# Mutations in a minibinder against a plasmid stabilization system protein

The target was a plasmid stabilization system protein from Cyanobacteriota.

Target sequence: MTEKYQIIIQPAAQRAIEEAYLWFSNFSHRKARTWLEGLYKSILSLEKMPSRCSLAFENNFFDSEIRQLIYGKGRNSYRILFTIVDDTVQILFVRHAAQKPMIDESDEE

Starting binder sequence: NPKKILKKIAKKLNLKSWADLFENAEEVFKEMAKEGKKMAKKIGKFILKRIIEKGDKGWEEIMSQ

This is the structural model for those sequences.
Amino acid sequence: MTEKYQIIIQPAAQRAIEEAYLWFSNFSHRKARTWLEGLYKSILSLEKMPSRCSLAFENNFFDSEIRQLIYGKGRNSYRILFTIVDDTVQILFVRHAAQKPMIDESDEE
Amino acid sequence: NPKKILKKIAKKLNLKSWADLFENAEEVFKEMAKEGKKMAKKIGKFILKRIIEKGDKGWEEIMSQ
């Protein structure tokens, strides 16, 4: 039974984090740093009980459980997408939560 | 063949990286679903395996062949 998971941040997720950081930096370097510190703290929280997080929409299209952790509040929320492989949490991507992908799926009729 | 289908989808949607795949996940998943449920799962499994094992190199190897 795994009590502490290793965290691996995939390159695509790392670049997404850097892009969001640069976007925040256009307004305030202090704000960008605070955001980044909070994001990394949220990622590190997945060392413990990562299966506590809900399945993500992307789970519908993969053979493995894809979970998400929401960081932030309101319109500045981000989805941290990850999967658990053995004793490792694989951070696959970080995506702005305000993106609304699914309206056309409900209209298939 | 999951690799061949993924290459076709990436060209159709002009994807250049795993990041582009995730940014356009909705359209990618719609294209995968056109191949049927069993094939869509195979493609998804293929994608995750390449990301986890090889990262960006996995994308480059798929698209260069």
């Amino acid at each position: 039974m795994t009590e502490k998971y290793q965290i691996i941040i995939q390159p695509a997720a790392q670049r997404a984090i850097e892009e969001a950081y640069l976007w925040f930096s256009n307004f305030s370097h202090r704000k960008a740093r605070t955001w980044l510190e909070g994001l990394y703290k949220s990622i590190l929280s997945l060392e413990k009980m990562p299966s506590r997080c809900s399945l993500a929409f992307e789970n519908n299209f993969f053979d493995s459980e894809i979970r998400q952790l929401i960081y932030g509040k309101g319109r500045n929320s981000y989805r941290i997408l990850f999967t658990i492989v053995d004793d490792t949490v694989q951070i696959l991507f970080v995506r702005h939560a305000a993106q609304k992908p699914m309206i056309d799926e409900s209209d298939e009729e | 063949n999951p690799k061949k289908i993924l290459k076709k989808i990436a060209k159709k949607l002009n994807l250049k990286s795993w990041a582009d795949l995730f940014e356009n996940a909705e359209e990618v998943f719609k294209e995968m679903a056109k191949e049927g449920k069993k094939m869509a799962k195979k493609i998804g499994k293929f994608i995750l395996k390449r990301i986890i094992e090889k990262g960006d190199k996995g994308w480059e190897e798929i698209m260069s062949q």

The structures and changes in binding described here were all predicted, and none was measured.

## Glu26Leu and Ile51Met

The first variant combined Glu26Leu with Ile51Met and was predicted to bind worse than the starting sequence, which remained the working design. In binder helix 2, Glu26 had formed a salt bridge with target Arg95 and rested against Phe57 and Pro101, whereas leucine only grazed target Met102. In helix 3, Met51 kept the contact with target Gln10 and added Leu92, while binder Asp56 left target Pro11. The loss could not be assigned to either mutation alone.

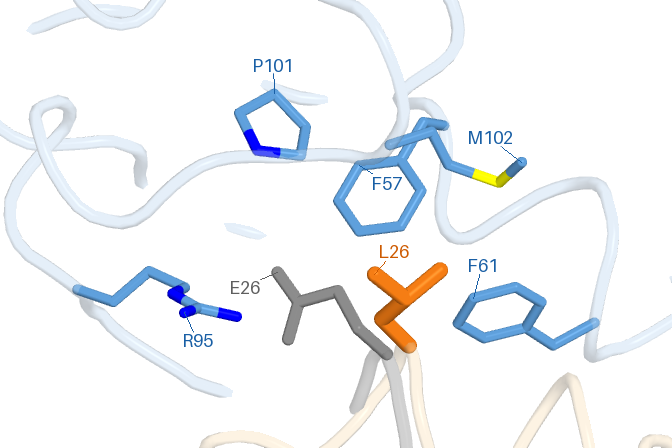
Glu26Leu, with the old side chain in gray, the new one in orange, and target residues including Phe57, Arg95 and Met102 in blue. Here and below, any dashes link polar atoms that lie close in one sampled model; the description keeps to bonds found in a majority of the models.

## Ala19Ile and Phe29Trp

Ala19Ile and Phe29Trp, both in helix 2, were together predicted to weaken binding. Isoleucine kept alanine's contact with target Phe93 and also reached Ala12 and Arg15. Tryptophan stayed on target Phe61 but exchanged Phe62 for Phe57. Binder Phe22 and Lys45 gained interactions too, so the contacts offered no clear explanation for the decline.

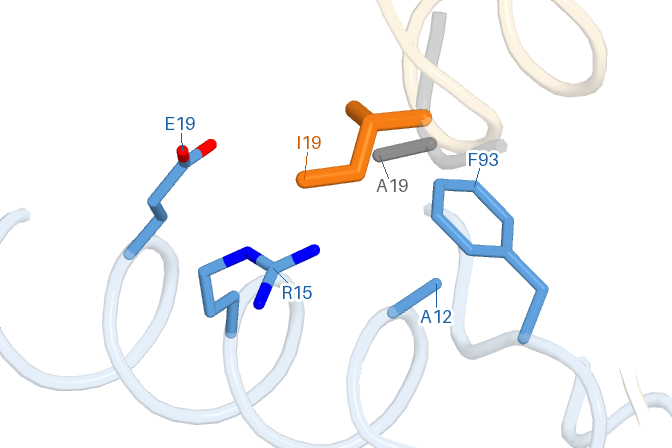
Ala19Ile beside target Ala12, Arg15, Glu19 and Phe93.

## Ala19Val and Ile51Gln

The variant carrying Ala19Val and Ile51Gln underperformed badly in silico. Ala19 had lain against target Phe93 and Ile51 against target Gln10, but the mutated binder could not be placed reliably, leaving its contacts unknown. Either a β-branched residue in helix 2 or a polar replacement for Ile51 could have been responsible.

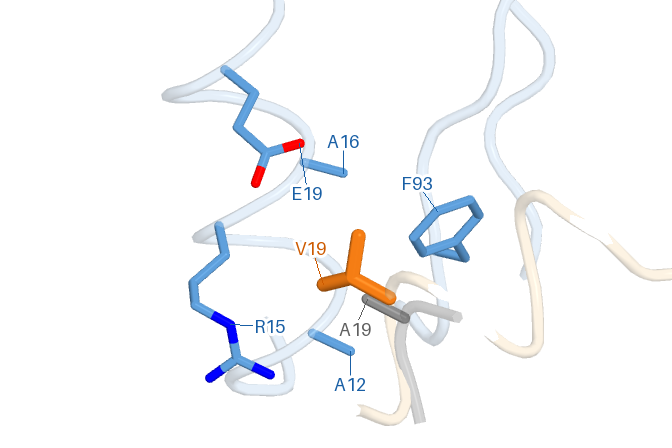
Ala19Val with target Ala12, Arg15, Ala16, Glu19 and Phe93.

## Glu26Asp and Asp56Met

Pairing Glu26Asp with Asp56Met was computed to be highly unfavorable, and no trustworthy model of the complex emerged. Both original residues had formed salt bridges, Glu26 with target Arg95 and Asp56, in helix 4, with target Arg15. The mutations shortened one acidic side chain and removed the charge of the other, but their separate effects were unknown.

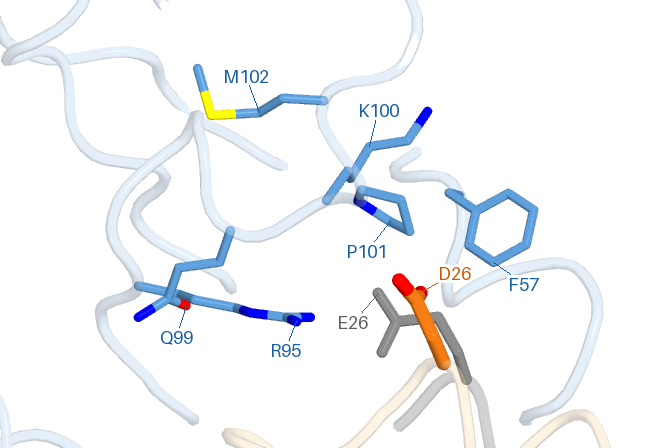
Glu26Asp near target Phe57, Arg95 and the stretch from Gln99 to Met102.

## Glu26Tyr

On its own, Glu26Tyr was predicted to leave binding essentially unchanged, and the working design stayed as it was. Tyrosine gave up the salt bridge to target Arg95 and only brushed Phe57 and Met102. Elsewhere, binder Leu21 met target Phe62, binder Ala25 met target Phe61, and binder Phe22 gained a backbone hydrogen bond to Arg95. The salt bridge thus appeared dispensable, perhaps because these gains offset it.

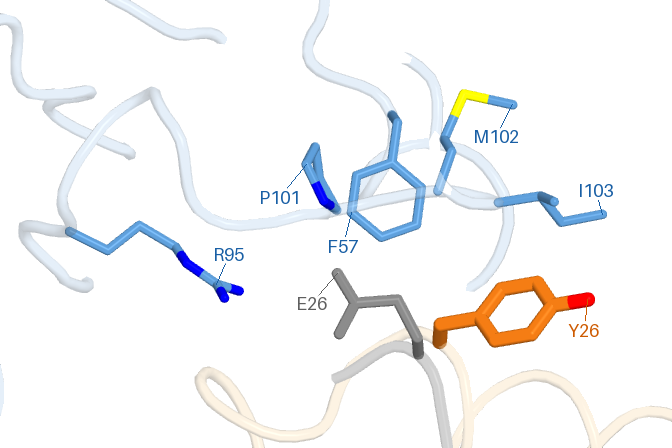
Glu26Tyr among target Phe57, Arg95, Pro101, Met102 and Ile103.

## Phe22Ile and Asp56Ser

Phe22Ile with Asp56Ser was predicted to diminish binding sharply. Phe22 had sat against target Leu92 and Phe93, a hydrophobic stretch of strand well suited to an aromatic ring, while Asp56 had engaged target Pro11 and Arg15. The variant's position on the target was too uncertain to show what the smaller replacements did.

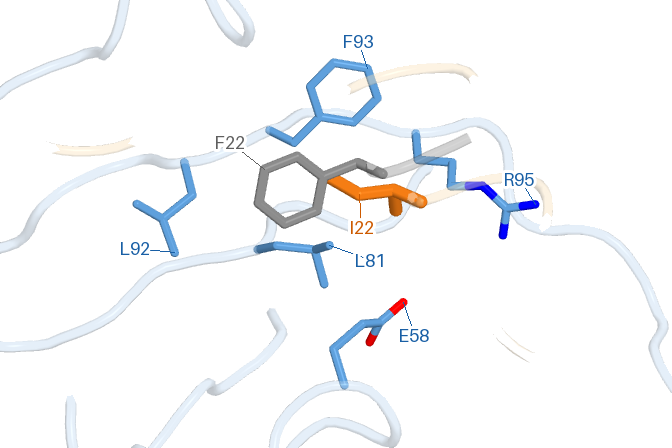
Phe22Ile with target residues including Leu81, Leu92 and Phe93.

## Ala25Arg

The single mutation Ala25Arg was computed to be unfavorable. Alanine had made only slight contact with target Glu58 and Arg95. Arginine lay against both, reached Phe57 and formed a salt bridge with Glu58, while binder Glu23 gained one with Arg95. However, the new positive charge also sat close to target Arg79 and Arg95, and that repulsion probably outweighed the gains.

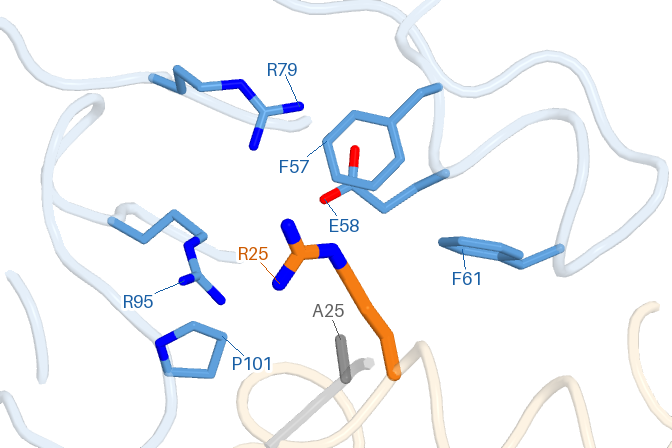
Ala25Arg amid target residues including Glu58, Arg79 and Arg95.

## Asp56Ile

With Asp56Ile alone, the variant was predicted to bind far worse. Isoleucine preserved the contact with target Pro11 but could not make aspartate's salt bridge to Arg15. The result suggested that this site preferred a small acidic residue to a hydrophobic one, though it did not separate the lost bridge from a possible effect on the binder's own helix 4.

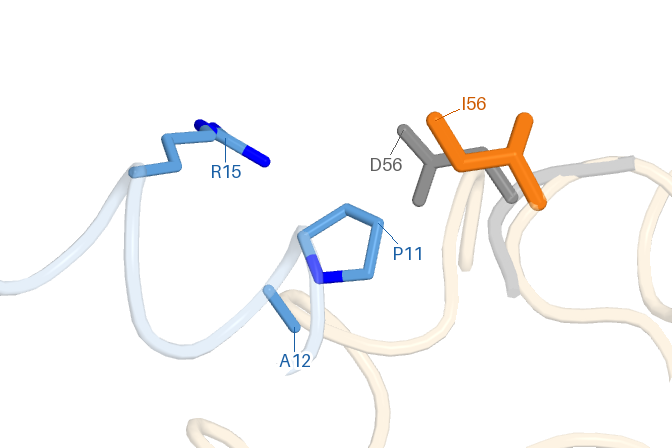
Asp56Ile next to target Pro11, Ala12 and Arg15.

## Phe22Gln and Gly55Asn

Phe22Gln and Gly55Asn were jointly predicted to weaken binding severely. No dependable binding geometry was found. Glutamine put a polar amide in place of the ring that had covered target Leu92 and Phe93, a plausible cost. Gly55 had only skimmed target Gln10 and Pro11, but replacing it might also have altered its binder loop.

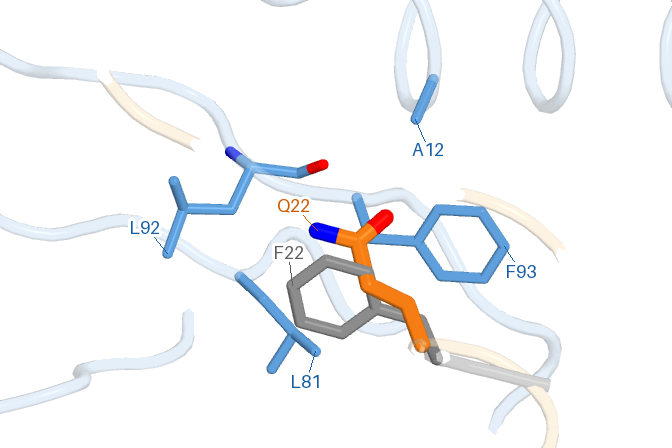
Phe22Gln, with the variant laid onto the earlier design's pose, beside target Ala12, Leu81, Leu92 and Phe93.

## Phe22Glu and Asp56Tyr

Combining Phe22Glu and Asp56Tyr gave a variant that greatly underperformed in silico. Its contacts could not be established with confidence. A charged glutamate seemed a poor match for target Leu92 and Phe93, and tyrosine replaced the small acid beside target Pro11 and Arg15 with a bulky ring, so both mutations may have contributed.

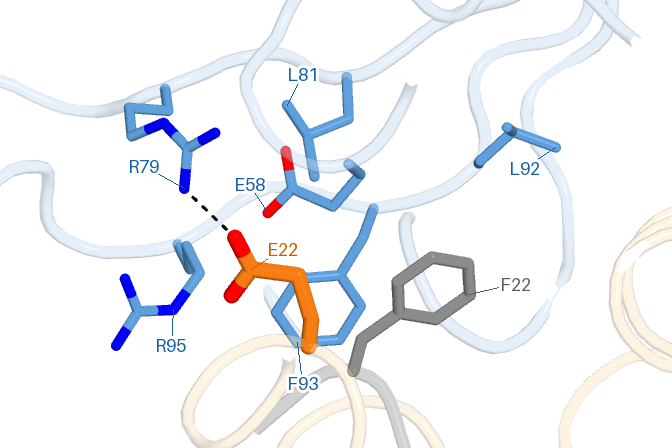
Phe22Glu with target residues including Leu81, Leu92, Phe93 and Arg95.

## Ile51Ser

Ile51Ser by itself was computed to be strongly unfavorable. Isoleucine had leaned on target Gln10, and with serine the binder had no well-defined placement. A sizeable nonpolar side chain was probably needed here, whether to cover the target or to support the binder's fold.

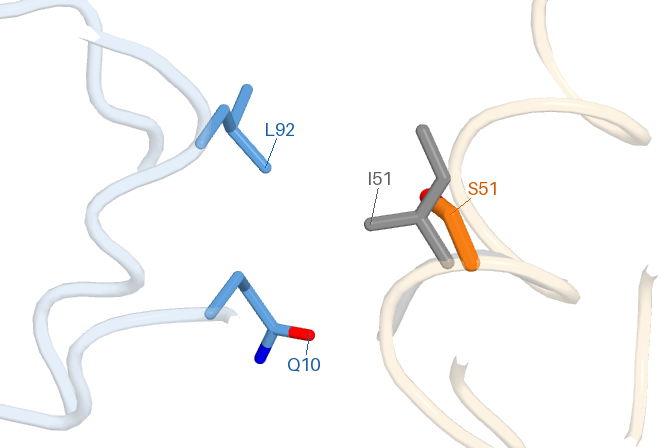
Ile51Ser alongside target Gln10 and Leu92.

## Phe29Tyr and Ile51Leu

Phe29Tyr plus Ile51Leu was computed to be roughly neutral, so the starting sequence remained the working design. Tyr29 kept target Phe61 but lost Phe62, and Leu51 kept target Gln10 and added Leu92. Binder Glu23 gained a salt bridge to target Arg95 and binder Ala25 met target Phe61, while binder Asp56 left target Pro11. These conservative mutations may each have been tolerated, or their effects may have cancelled.

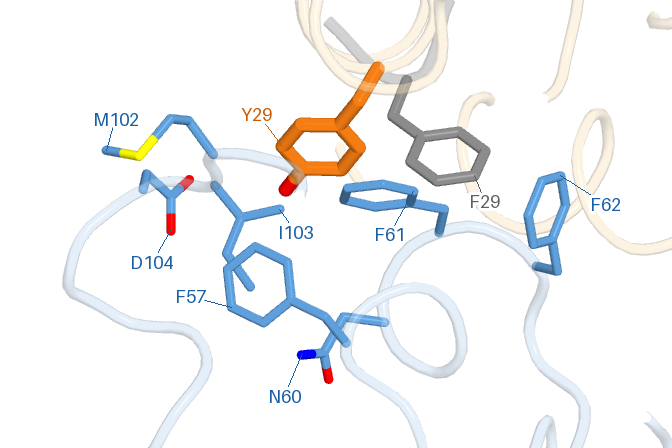
Phe29Tyr with target residues including Phe57, Asn60, Phe61 and Phe62.

## Phe29Tyr and Ala33Glu

Phe29Tyr plus Ala33Glu was predicted to strengthen binding, and this variant became the working design. Where Phe29 had contacted target Phe61 and Phe62, tyrosine lay against Phe57, Asn60 and Phe61, an aromatic and polar patch that could suit a ring bearing a hydroxyl. Binder Phe22 reached target Leu81 and binder Glu23 formed a salt bridge with target Arg95, although Asp56 again left target Pro11.

Position 33 made no lasting contact with the target as either alanine or glutamate. Glu33 might have acted through the binder's helix, but neither mutation was tested alone.

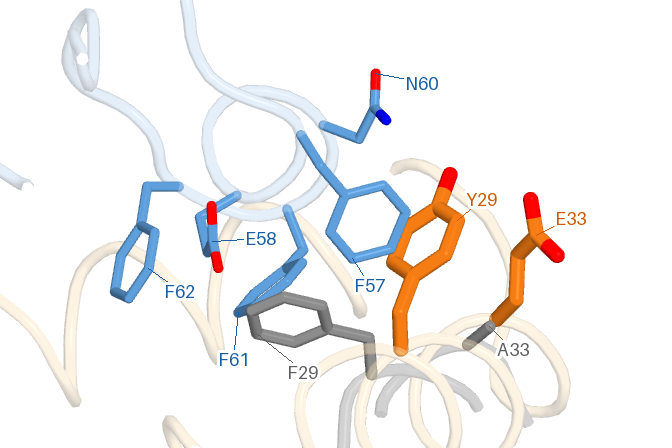
Phe29Tyr and Ala33Glu with target Phe57, Glu58, Asn60, Phe61 and Phe62.

## Ala25Met and Glu26Tyr

Adding Ala25Met and Glu26Tyr gave a variant that outperformed the new working design in silico, and both were carried forward. Ala25 had by now been touching target Glu58 and Phe61, and methionine extended this to Phe62. Tyr26 surrendered glutamate's interactions with target Phe57 and Arg95 for a glancing contact with Met102.

In helix 3, Lys45 gained a hydrogen bond between its backbone and that of target Phe62, plus a salt bridge to Asp63, and binder Ile47 met target Phe61. Binder Ala19, Phe22 and Glu23 each gave up an interaction. Since Glu26Tyr had been neutral earlier, the long, uncharged methionine was a plausible contributor, although the background had changed and the gain belonged to the pair.

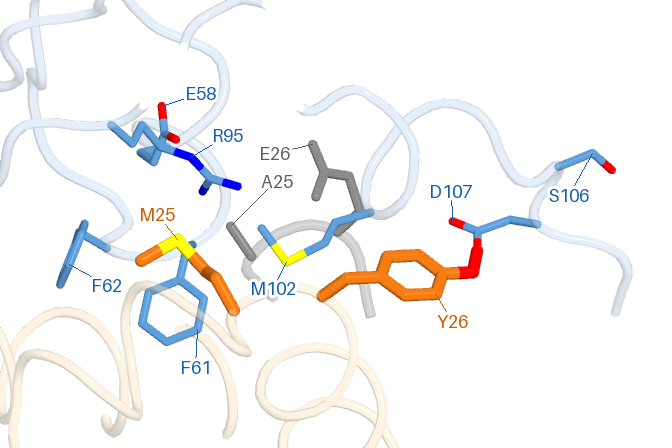
Ala25Met and Glu26Tyr with target residues including Glu58, Phe61, Phe62, Arg95 and Met102.

## Ala19Phe

Ala19Phe was predicted to boost binding and joined the working design. Alanine had scarcely reached target Ala12 and Phe93, but phenylalanine spanned from Phe93 to the target helix bearing Ala12, Arg15, Ala16 and Glu19. The broad ring probably covered surface that a methyl group had left open. Binder Phe22 also met target Ala12, and Ile51 gained a backbone hydrogen bond to target Gln10. The improvement came despite the loss of the salt bridge between binder Asp56 and target Arg15.

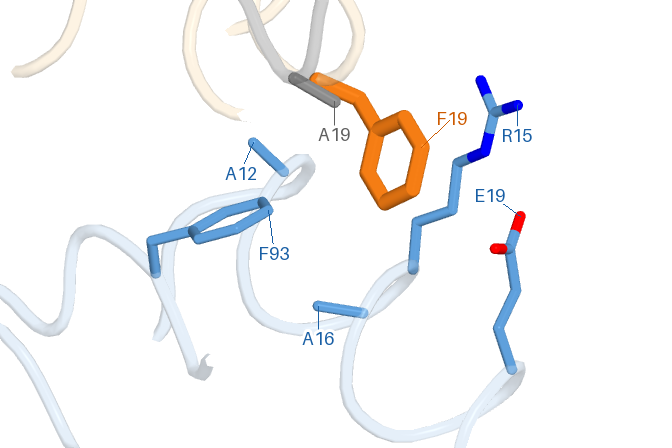
Ala19Phe among target Ala12, Arg15, Ala16, Glu19 and Phe93.

## Gly44Lys

In helix 3, Gly44Lys was predicted to diminish binding greatly. Glycine had made only faint contact with target Phe61 and Phe62, whereas lysine pressed against both. Its neighbor Lys45 lost its backbone hydrogen bond to Phe62 and its packing against target Asp63, and binder Tyr29 left target Asn60. A long, charged side chain probably crowded the aromatic pair and prevented a close approach.

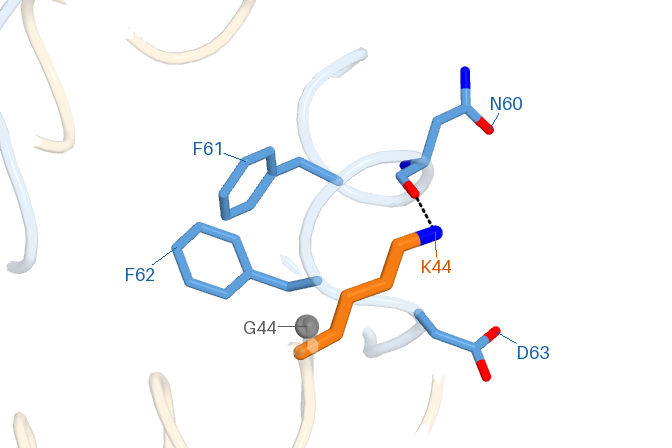
Gly44Lys beside target Asn60, Phe61, Phe62 and Asp63.

## Met32Phe and Asp56Phe

The Met32Phe and Asp56Phe variant was predicted to bind much worse than the working design. Each ring kept its predecessor's partner, target Phe61 for position 32 and target Pro11 for position 56. The losses lay elsewhere: binder Met25 left target Glu58, Tyr29 left target Asn60, and Ile51 lost its hydrogen bond to target Gln10. Extra bulk at either site may have shifted the binder. The salt bridge to target Arg15 was already absent, so it could not explain this result.

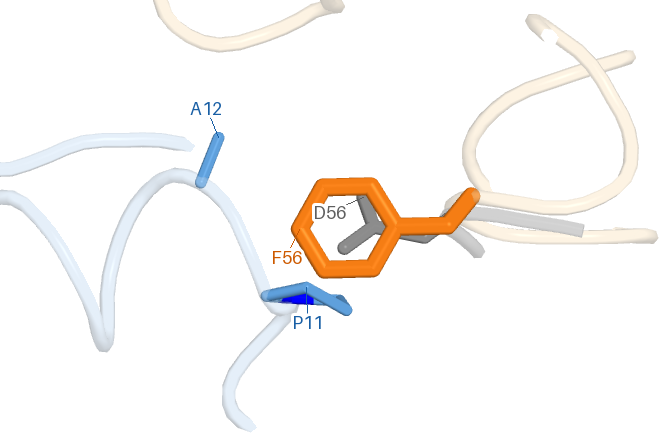
Asp56Phe next to target Pro11 and Ala12.

## Lys37Tyr and Ile51His

Together, Lys37Tyr and Ile51His were computed to be very unfavorable and were not kept. Lys37 had formed a salt bridge with target Glu109, while tyrosine found no stable partner. His51 still touched target Gln10 but lacked the backbone hydrogen bond. Binder Ile52 gained target Leu92, but Phe22 lost target Ala12 and Leu92, and Leu21 lost target Phe61. The outcome echoed those of other polar residues at position 51, although the lost salt bridge could also have mattered.

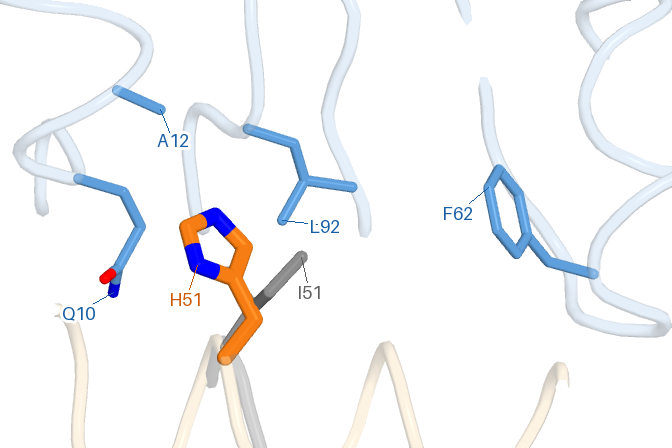
Ile51His with target Gln10, Ala12, Phe62 and Leu92.

## The final design: Ala19Phe, Ala25Met, Glu26Tyr, Phe29Tyr and Ala33Glu

The best design carried these five mutations, all in helix 2. It was predicted to bind far better than the starting sequence, and its interface was modelled with confidence.

Final binder sequence: NPKKILKKIAKKLNLKSWFDLFENMYEVYKEMEKEGKKMAKKIGKFILKRIIEKGDKGWEEIMSQ

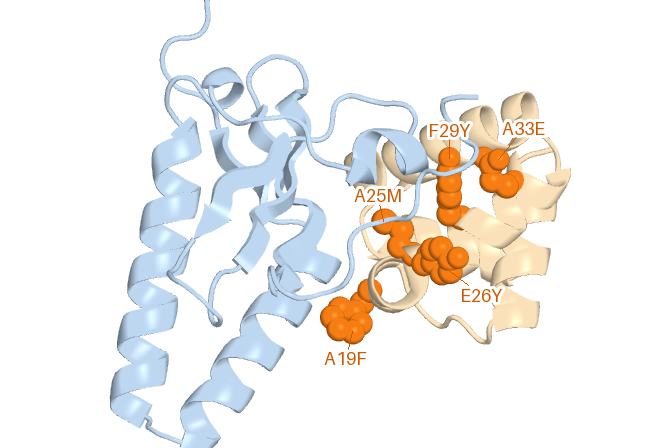
The whole final complex, with the target in pale blue, the binder in pale orange and the side chains that differ from the start as orange spheres.

## What the predictions favored against this target

The predictions favored hydrophobic coverage of two target patches. At target Leu92, Phe93 and the nearby helix, they preferred phenylalanine at binder positions 19 and 22. Variants with valine or isoleucine at 19, or without Phe22, all underperformed, though each carried a second mutation. Around target Phe61 and Phe62, the best design used Met25 and Tyr29, supported by the nonpolar binder residues Leu21, Val28, Met32, Ile47 and Leu48.

Around these patches, the predictions favored an aliphatic residue such as isoleucine at position 51 against target Gln10, and aspartate at 56 beside target Pro11, even without its salt bridge. Binder Lys37 and Lys45 supplied complementary charges for target Glu109 and Asp63, respectively. Position 26 did not need to be acidic, and its tyrosine rested on target Ile103 in the final model.

The changes to avoid, by these predictions, were a positive charge at binder position 25 near target Arg79 and Arg95, a long charged side chain in place of Gly44, a polar residue at 51, and a bulky hydrophobic one at 56.